Engineer: The target is an EFTu/EF1A C-terminal domain-containing protein from Nonomuraea.

Target sequence: MSKMDDFQGDQRRLLREMLTSGEPHFEVRLTLVKTEEGGRQGRIVHGYRPQLWIGQRLASGDMIHWDSRLYPRSDRGIKPGETGKALMFLLSLPSAVLQVGEHLEFYEGRRRVAIGEVLSAVNLP

Starting minibinder: MTREERIALLERRKKKFEEFKAEALSKDPENYSDEDKWIRDVVISNASFQIELINKRIERLKAEQ

Computed backbone of the complex, before any changes:
């Protein structure tokens, strides 16, 4: 193999090592709500930080949201109305709470901006 | 675990993320595939975020005297 493979191997190894050292992360499929249906005006891009909702509520009925960070696989991001894959990181939600196939909703304030599904759990202790 | 021990653990974790970030930055991405450029961006962005989060946690612990 060539010098190019060495470059690719280094970055993949580094990502793997970082993921095993850090916060829970998941590969997810996202579908953004269309703008005309109340979604965002623009695409999401690398490092987007929406609020995640997985169905949890306080006794008051208020949603319990979790901070998330999304890295779309496409360098163009994901537009309203589109479906795409992303890597998702969570700050505080234990990875054991989310299973493959888990339904996800993403918010900016009270506005739902995306729905999603867990495709894999990539950082397990 | 004492407050000082908790801070020390956080400093060690922070150092790991600083090392991940530094290693990613030390490589010239010019000849990387699109996927490897994406991977590099993820490493740098997430490590930077983890460092920021850890710093905030340490500051909270120091303020809890």
């Amino acid at each position: 193999m060539s010098k190019m493979d060495d470059f690719q191997g280094d970055q993949r190894r580094l990502l793997r090592e970082m993921l095993t050292s850090g916060e829970p992360h998941f590969e997810v499929r996202l579908t953004l709500v269309k703008t005309e249906e109340g979604g965002r005006q623009g695409r999401i891009v690398h490092g987007y930080r929406p609020q995640l909702w997985i169905g949890q509520r306080l006794a008051s009925g208020d949603m319990i949201h979790w901070d998330s960070r999304l890295y779309p696989r496409s360098d163009r991001g994901i537009k309203p109305g589109e479906t795409g894959k992303a890597l998702m990181f969570l700050l505080s939600l234990p990875s054991a709470v989310l299973q493959v196939g888990e339904h996800l909703e993403f918010y900016e304030g009270r506005r739902r901006v995306a729905i999603g599904e867990v495709l894999s759990a990539v950082n397990l202790p | 675990m004492t407050r000082e021990e908790r801070i020390a653990l956080l400093e060690r974790r922070k150092k790991k993320f600083e090392e991940f970030k530094a290693e990613a930055l030390s490589k010239d991405p010019e000849n990387y595939s699109d996927e490897d450029k994406w991977i590099r961006d993820v490493v740098i962005s997430n490590a930077s975020f983890q460092i920021e989060l850890i710093n905030k946690r340490i500051e909270r612990l120091k303020a809890e005297q």

Analyst: Every structure and change in binding here is predicted, not measured.

Engineer: How does the binder with I39Y, V42Y and S45W stack up against the starting design?

Analyst: Far behind in predicted binding, with no reliable pose. In the starting binder's second helix, Ile39 rests on target Gln11, Arg12 and Leu15, Val42 on target Tyr71 and Phe89, and Ser45 hydrogen-bonds to that tyrosine. Three large rings probably crowd this face.

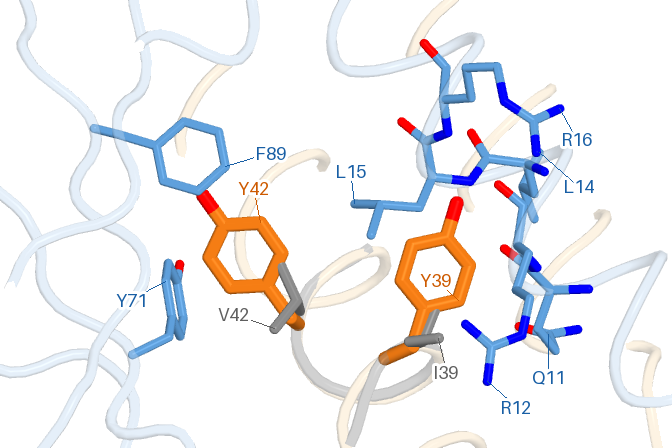
V42Y and I39Y overlaid on the earlier pose near target Leu15 and Tyr71, with old side chains gray, new ones orange and target residues blue. Dashes in these pictures mark polar contacts in a single prediction; the text goes by what most predictions agree on, which may be fewer bonds.

Engineer: Is F20M with I39L and V42Q beneficial, detrimental or neutral?

Analyst: Detrimental in the prediction, and the pose is uncertain. The binder loses Phe20, a first-helix ring lying on target Glu17 and Met18, and turns a hydrophobic contact polar at 42. No single edit can be blamed.

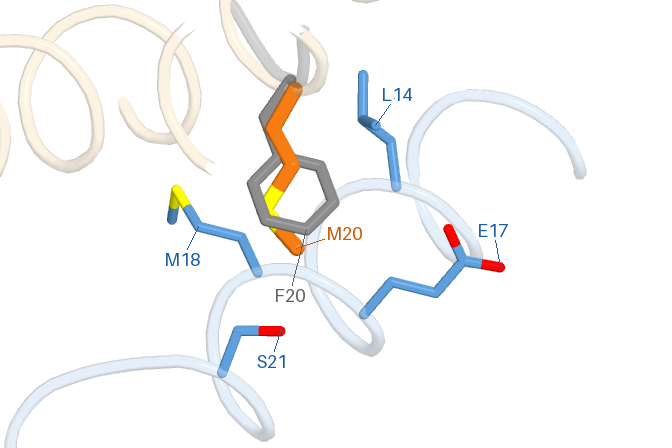
F20M overlaid on the earlier pose, by target Glu17 and Met18.

Engineer: Should E23A bind worse?

Analyst: Yes, it is predicted worse, without a dependable pose. Binder Glu23 pairs with target Arg13 and touches target Leu14, and alanine likely lacks the necessary charge and reach.

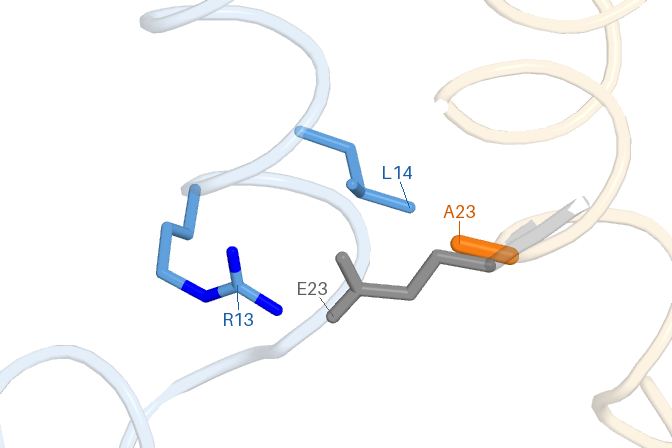
E23A beside target Arg13 and Leu14.

Engineer: How does D41I compare?

Analyst: Far ahead in predicted binding, so it becomes the parent sequence. Both side chains lie against target His46, and a nonpolar one may cover that ring without the cost of stripping water from a charge. The gain comes although binder Asp36 loses its salt bridge to target Arg12.

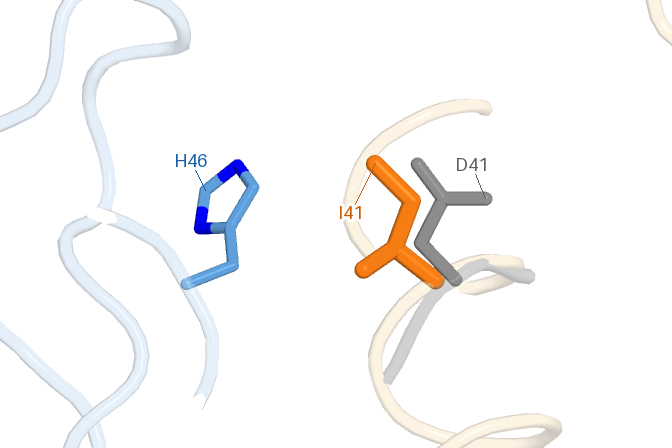
D41I beside target His46.

Engineer: What label fits Q50M?

Analyst: Beneficial, by prediction, and it carries forward. Methionine still touches target Glu23 but gives up glutamine's hydrogen bond, while binder Asn46 gains a backbone bond to target Tyr71. The benefit may be indirect.

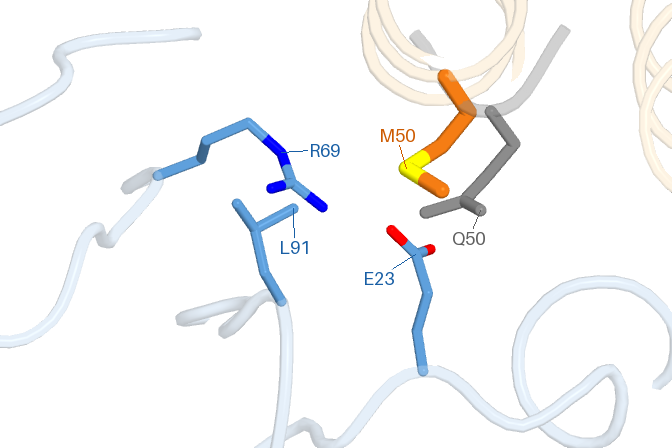
Q50M near target Glu23, Arg69 and Leu91.

Engineer: Would K16A, F20E and V42F together weaken binding?

Analyst: Yes, greatly in the model, and no pose is convincing. Binder Lys16 only grazes target Ser21. Likelier culprits are an acid at 20 facing target Glu17, or a bulky ring at 42 against target Tyr71 and Phe89.

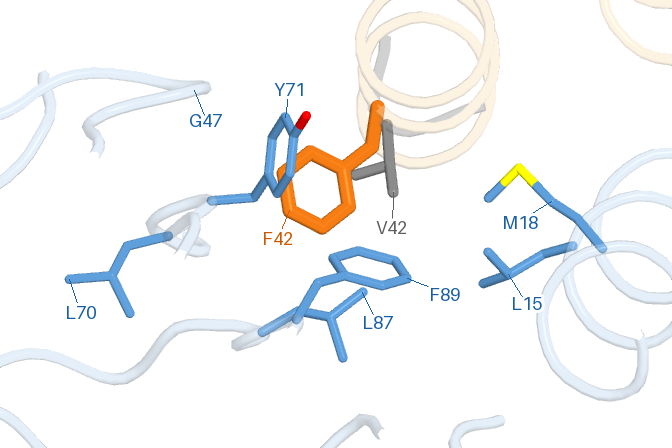
V42F overlaid on the earlier pose, near target Tyr71 and Phe89.

Engineer: Where does I39S stand against the parent sequence?

Analyst: Far behind, as predicted. The binder docks differently, with Ser39 touching target Phe7 and hydrogen-bonding to target Gln11. In this background, isoleucine's packing on target Arg12 and Leu15 seems to help hold the pose.

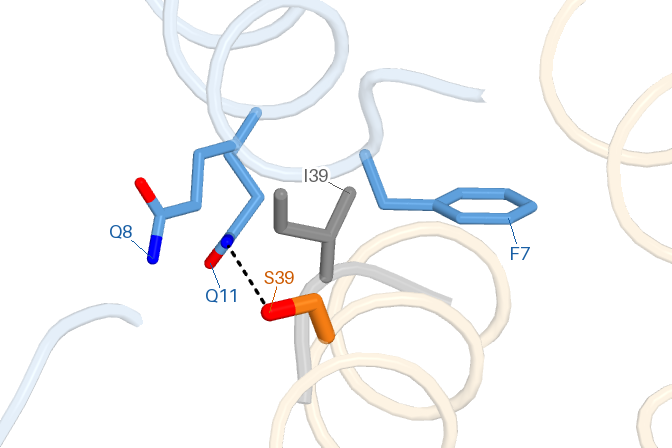
I39S near target Phe7 and Gln11, with the old binder overlaid on the new pose.

Engineer: How would you label E35W?

Analyst: Strongly detrimental to predicted binding. Binder Glu35 trades a salt bridge with target Arg12 for tryptophan contacts with target Arg73 and Pro125. An acid probably suits these arginines better.

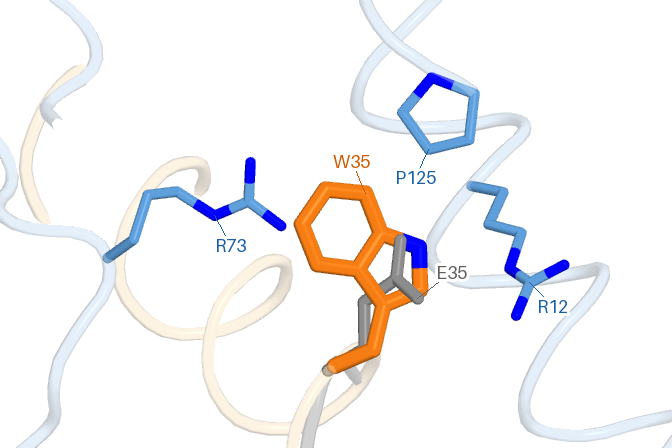
E35W among target Arg12, Arg73 and Pro125.

Engineer: Should I39E with N46S and F49H bind worse?

Analyst: Yes, far worse computationally, with the pose unresolved. The binder gains a charge beside target Leu15, shortens Asn46, which bonds to target Glu23, Arg69 and Tyr71, and puts a polar ring against target Leu91. Any of these could hurt.

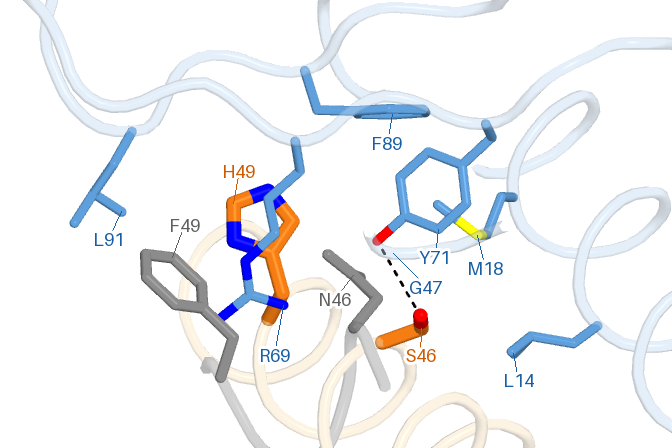
N46S and F49H near target Arg69, Tyr71 and Leu91.

Engineer: How does I41S stack up?

Analyst: Behind the parent sequence in the prediction. Serine adds a hydrogen bond to target His46, yet that is apparently worth less than isoleucine's nonpolar surface.

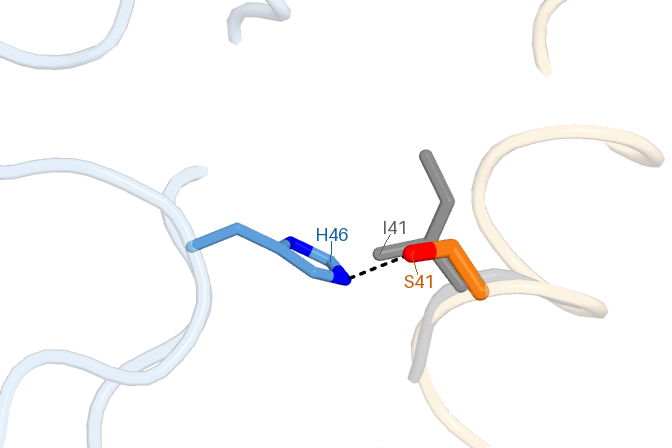
I41S beside target His46.

Engineer: Do F20W, I39S and N46H together help, hurt or change little?

Analyst: They are predicted to help, and all enter the parent sequence. Binder Trp20 hydrogen-bonds to target Glu17 and covers target Met18 and Ser21. Binder His46 loses asparagine's bonds to target Glu23 and Arg69 but lies against target Met18, Tyr71 and Phe89. Ser39, costly alone, now sits where isoleucine did, perhaps because the new rings steady the pose.

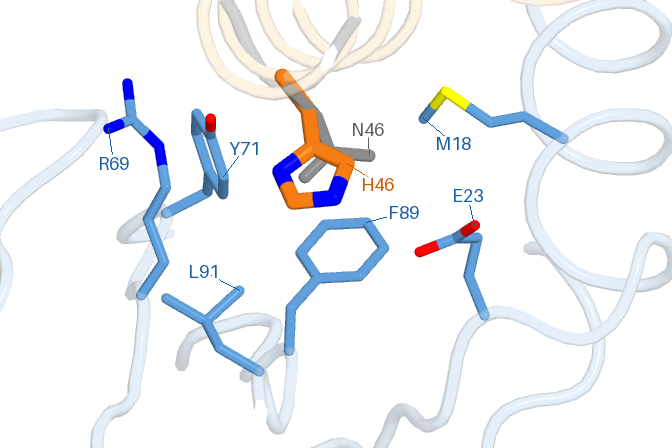
N46H among target Met18, Tyr71 and Phe89.

Engineer: Would W20F, I41E and H46D together bind worse?

Analyst: Yes, much worse in the model, and the pose changes. Binder Phe20 cannot make tryptophan's hydrogen bond, Glu41 finds no stable partner, and Asp46 keeps target Tyr71 but leaves target Met18 and Phe89. The acids plausibly suit these packing sites poorly.

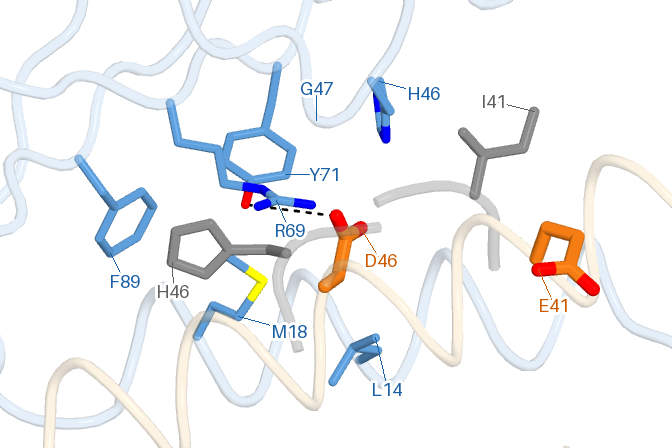
H46D and I41E near target His46, Tyr71 and Phe89.

Engineer: How does H46N alone compare?

Analyst: Far behind in predicted binding. The binder shifts, and asparagine touches target Leu14, Met18 and Tyr71 but misses Phe89. This isolates histidine as important alongside binder Trp20 and Ser39, probably as an anchor.

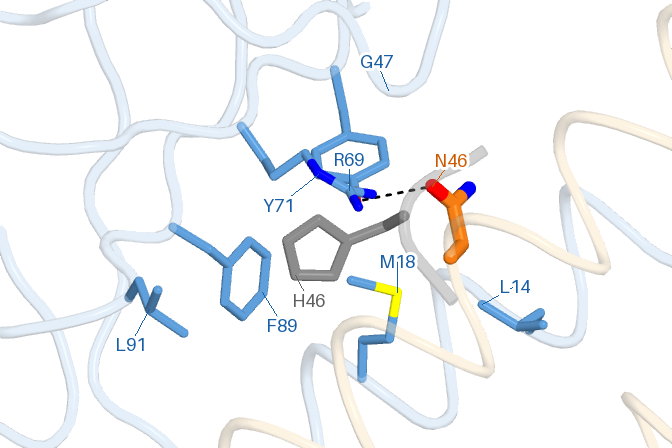
H46N near target Leu14, Met18, Tyr71 and Phe89.

Engineer: Which label does V42L get?

Analyst: Detrimental, by a wide predicted margin. Valine nestles among target Leu15, Tyr71 and Phe89, whereas leucine leaves both aromatic rings and touches target His46. The site seems sized for valine, consistent with the setbacks in every step that enlarges it.

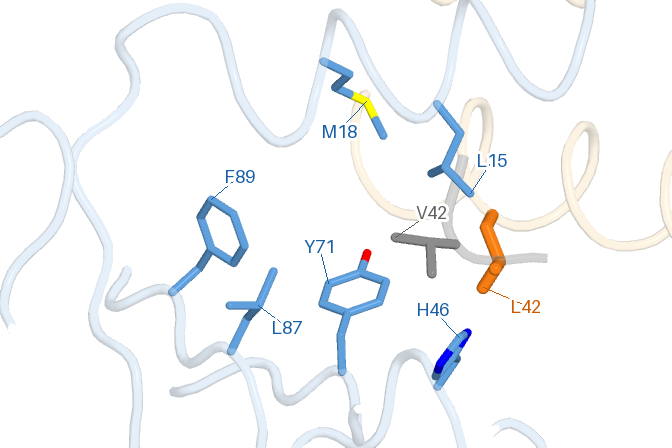
V42L among target Leu15, His46, Tyr71 and Phe89.

Engineer: Should W20Y with R40L and H46F bind worse?

Analyst: Yes, the prediction is far worse. Binder Tyr20 bonds to the backbone of target Glu17, Leu40 keeps arginine's contact with target Gln11, and Phe46 reaches further, to target Glu23 and Leu91. Binder Asp36 and Ser45 lose hydrogen bonds, but the contacts don't single out a cause.

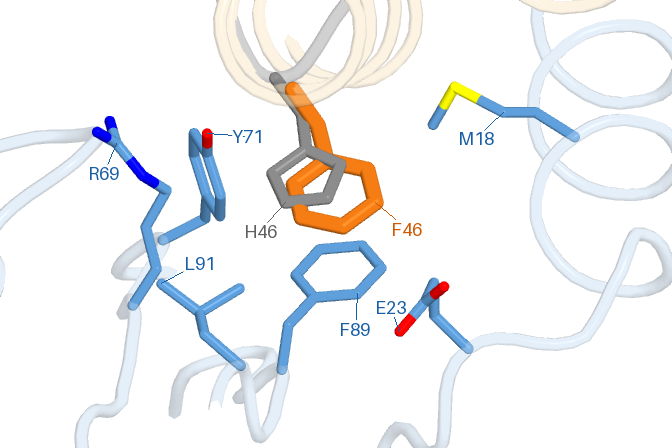
H46F near target Glu23, Tyr71, Phe89 and Leu91.

Engineer: Where does M50Q land?

Analyst: Roughly level in the prediction, so methionine stays. It now only brushes target Glu23, while glutamine restores a hydrogen bond there. Methionine's earlier advantage seems to depend on the surrounding sequence.

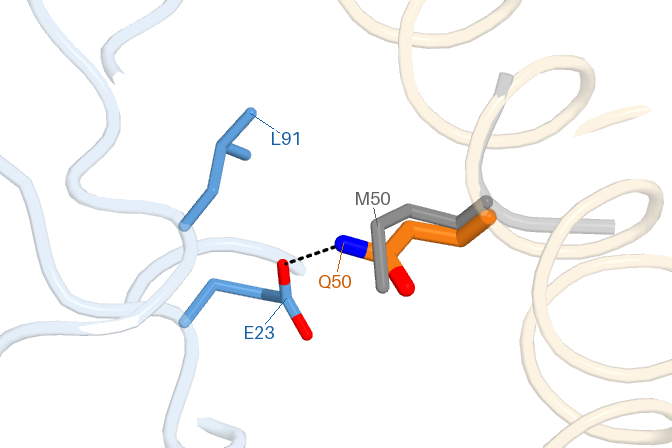
M50Q near target Glu23 and Leu91.

Engineer: Is V43F beneficial, detrimental or neutral?

Analyst: Very detrimental, as modelled. Phenylalanine keeps valine's contacts with target Leu14 and Leu15 and adds Met18, but binder Trp20 and Asp36 lose contacts. The ring may wedge the surfaces apart.

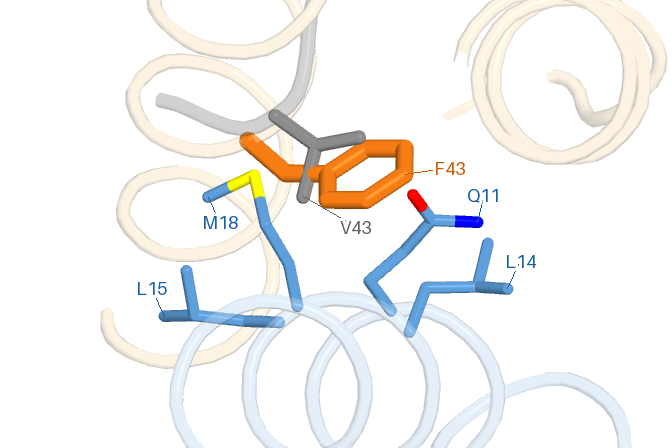
V43F against target Leu14, Leu15 and Met18.

Engineer: Would F49L bind worse?

Analyst: No, it is predicted about the same, and the parent sequence stands. Leucine covers the same target Arg49, Arg69 and Leu91, suggesting that nonpolar bulk suffices without a ring.

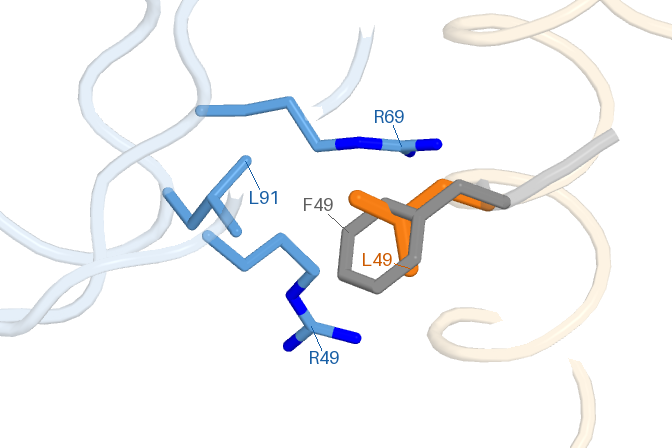
F49L against target Arg49, Arg69 and Leu91.

Engineer: How does D36E stack up?

Analyst: About level in predicted binding, and it isn't kept. Glutamate retains aspartate's bonds to the backbone of target Gln11 and Arg12, adding one to target Asp10 and a salt bridge with Arg12. Binder Glu35 loses its bridge to target Arg73, which may cancel the gain.

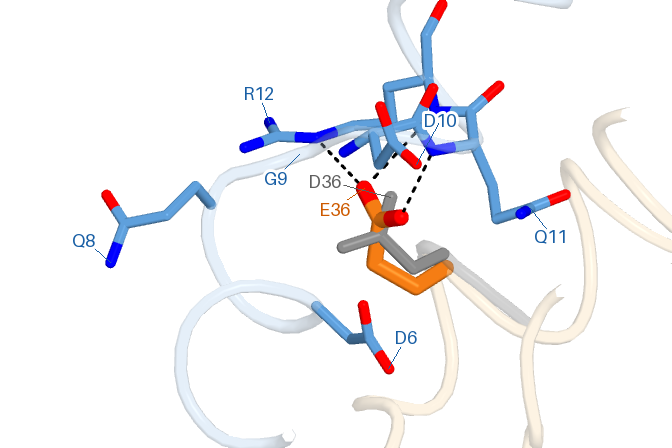
D36E beside target Asp10, Gln11 and Arg12.

Engineer: Which design is best overall?

Analyst: The one carrying F20W, I39S, D41I, N46H and Q50M. It is predicted to bind far better than the start, with a confidently modelled interface.

Final sequence: MTREERIALLERRKKKFEEWKAEALSKDPENYSDEDKWSRIVVISHASFMIELINKRIERLKAEQ

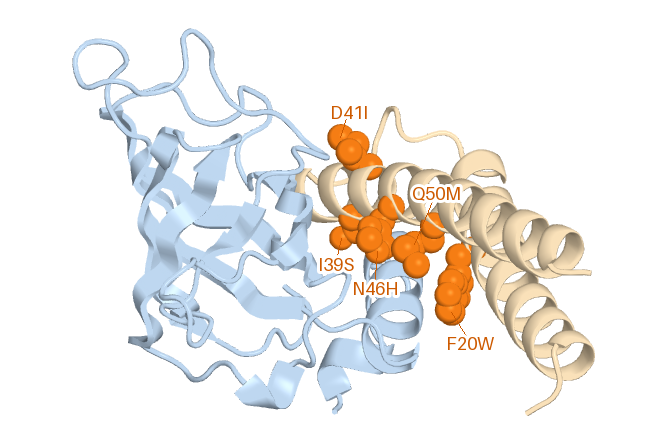
The final complex, with the target pale blue, the binder pale orange and the changed side chains as orange spheres.

Engineer: What does this target want from a binder?

Analyst: The predictions favor a closely fitted second helix. That means valines at binder positions 42 and 43 against the patch formed by target Leu14, Leu15, Tyr71 and Phe89, histidine at 46 by target Met18 and Tyr71, and isoleucine at 41 on target His46. Position 49 takes phenylalanine or leucine, and 50 is tolerant in the final background. Binder Trp38, never edited, also lies in the interface, against target Arg73 and Leu87.

Around that core, they favor acids at binder 23 and 35 facing target arginines, and accept either acid at 36. Tryptophan at 20 suits target Glu17 and Met18, though its benefit is never isolated.

They argue against larger side chains at 42 or 43, acids or serine at 41, and serine at 39 without its accompanying edits. Extra contacts or hydrogen bonds alone are no guarantee of better predicted binding.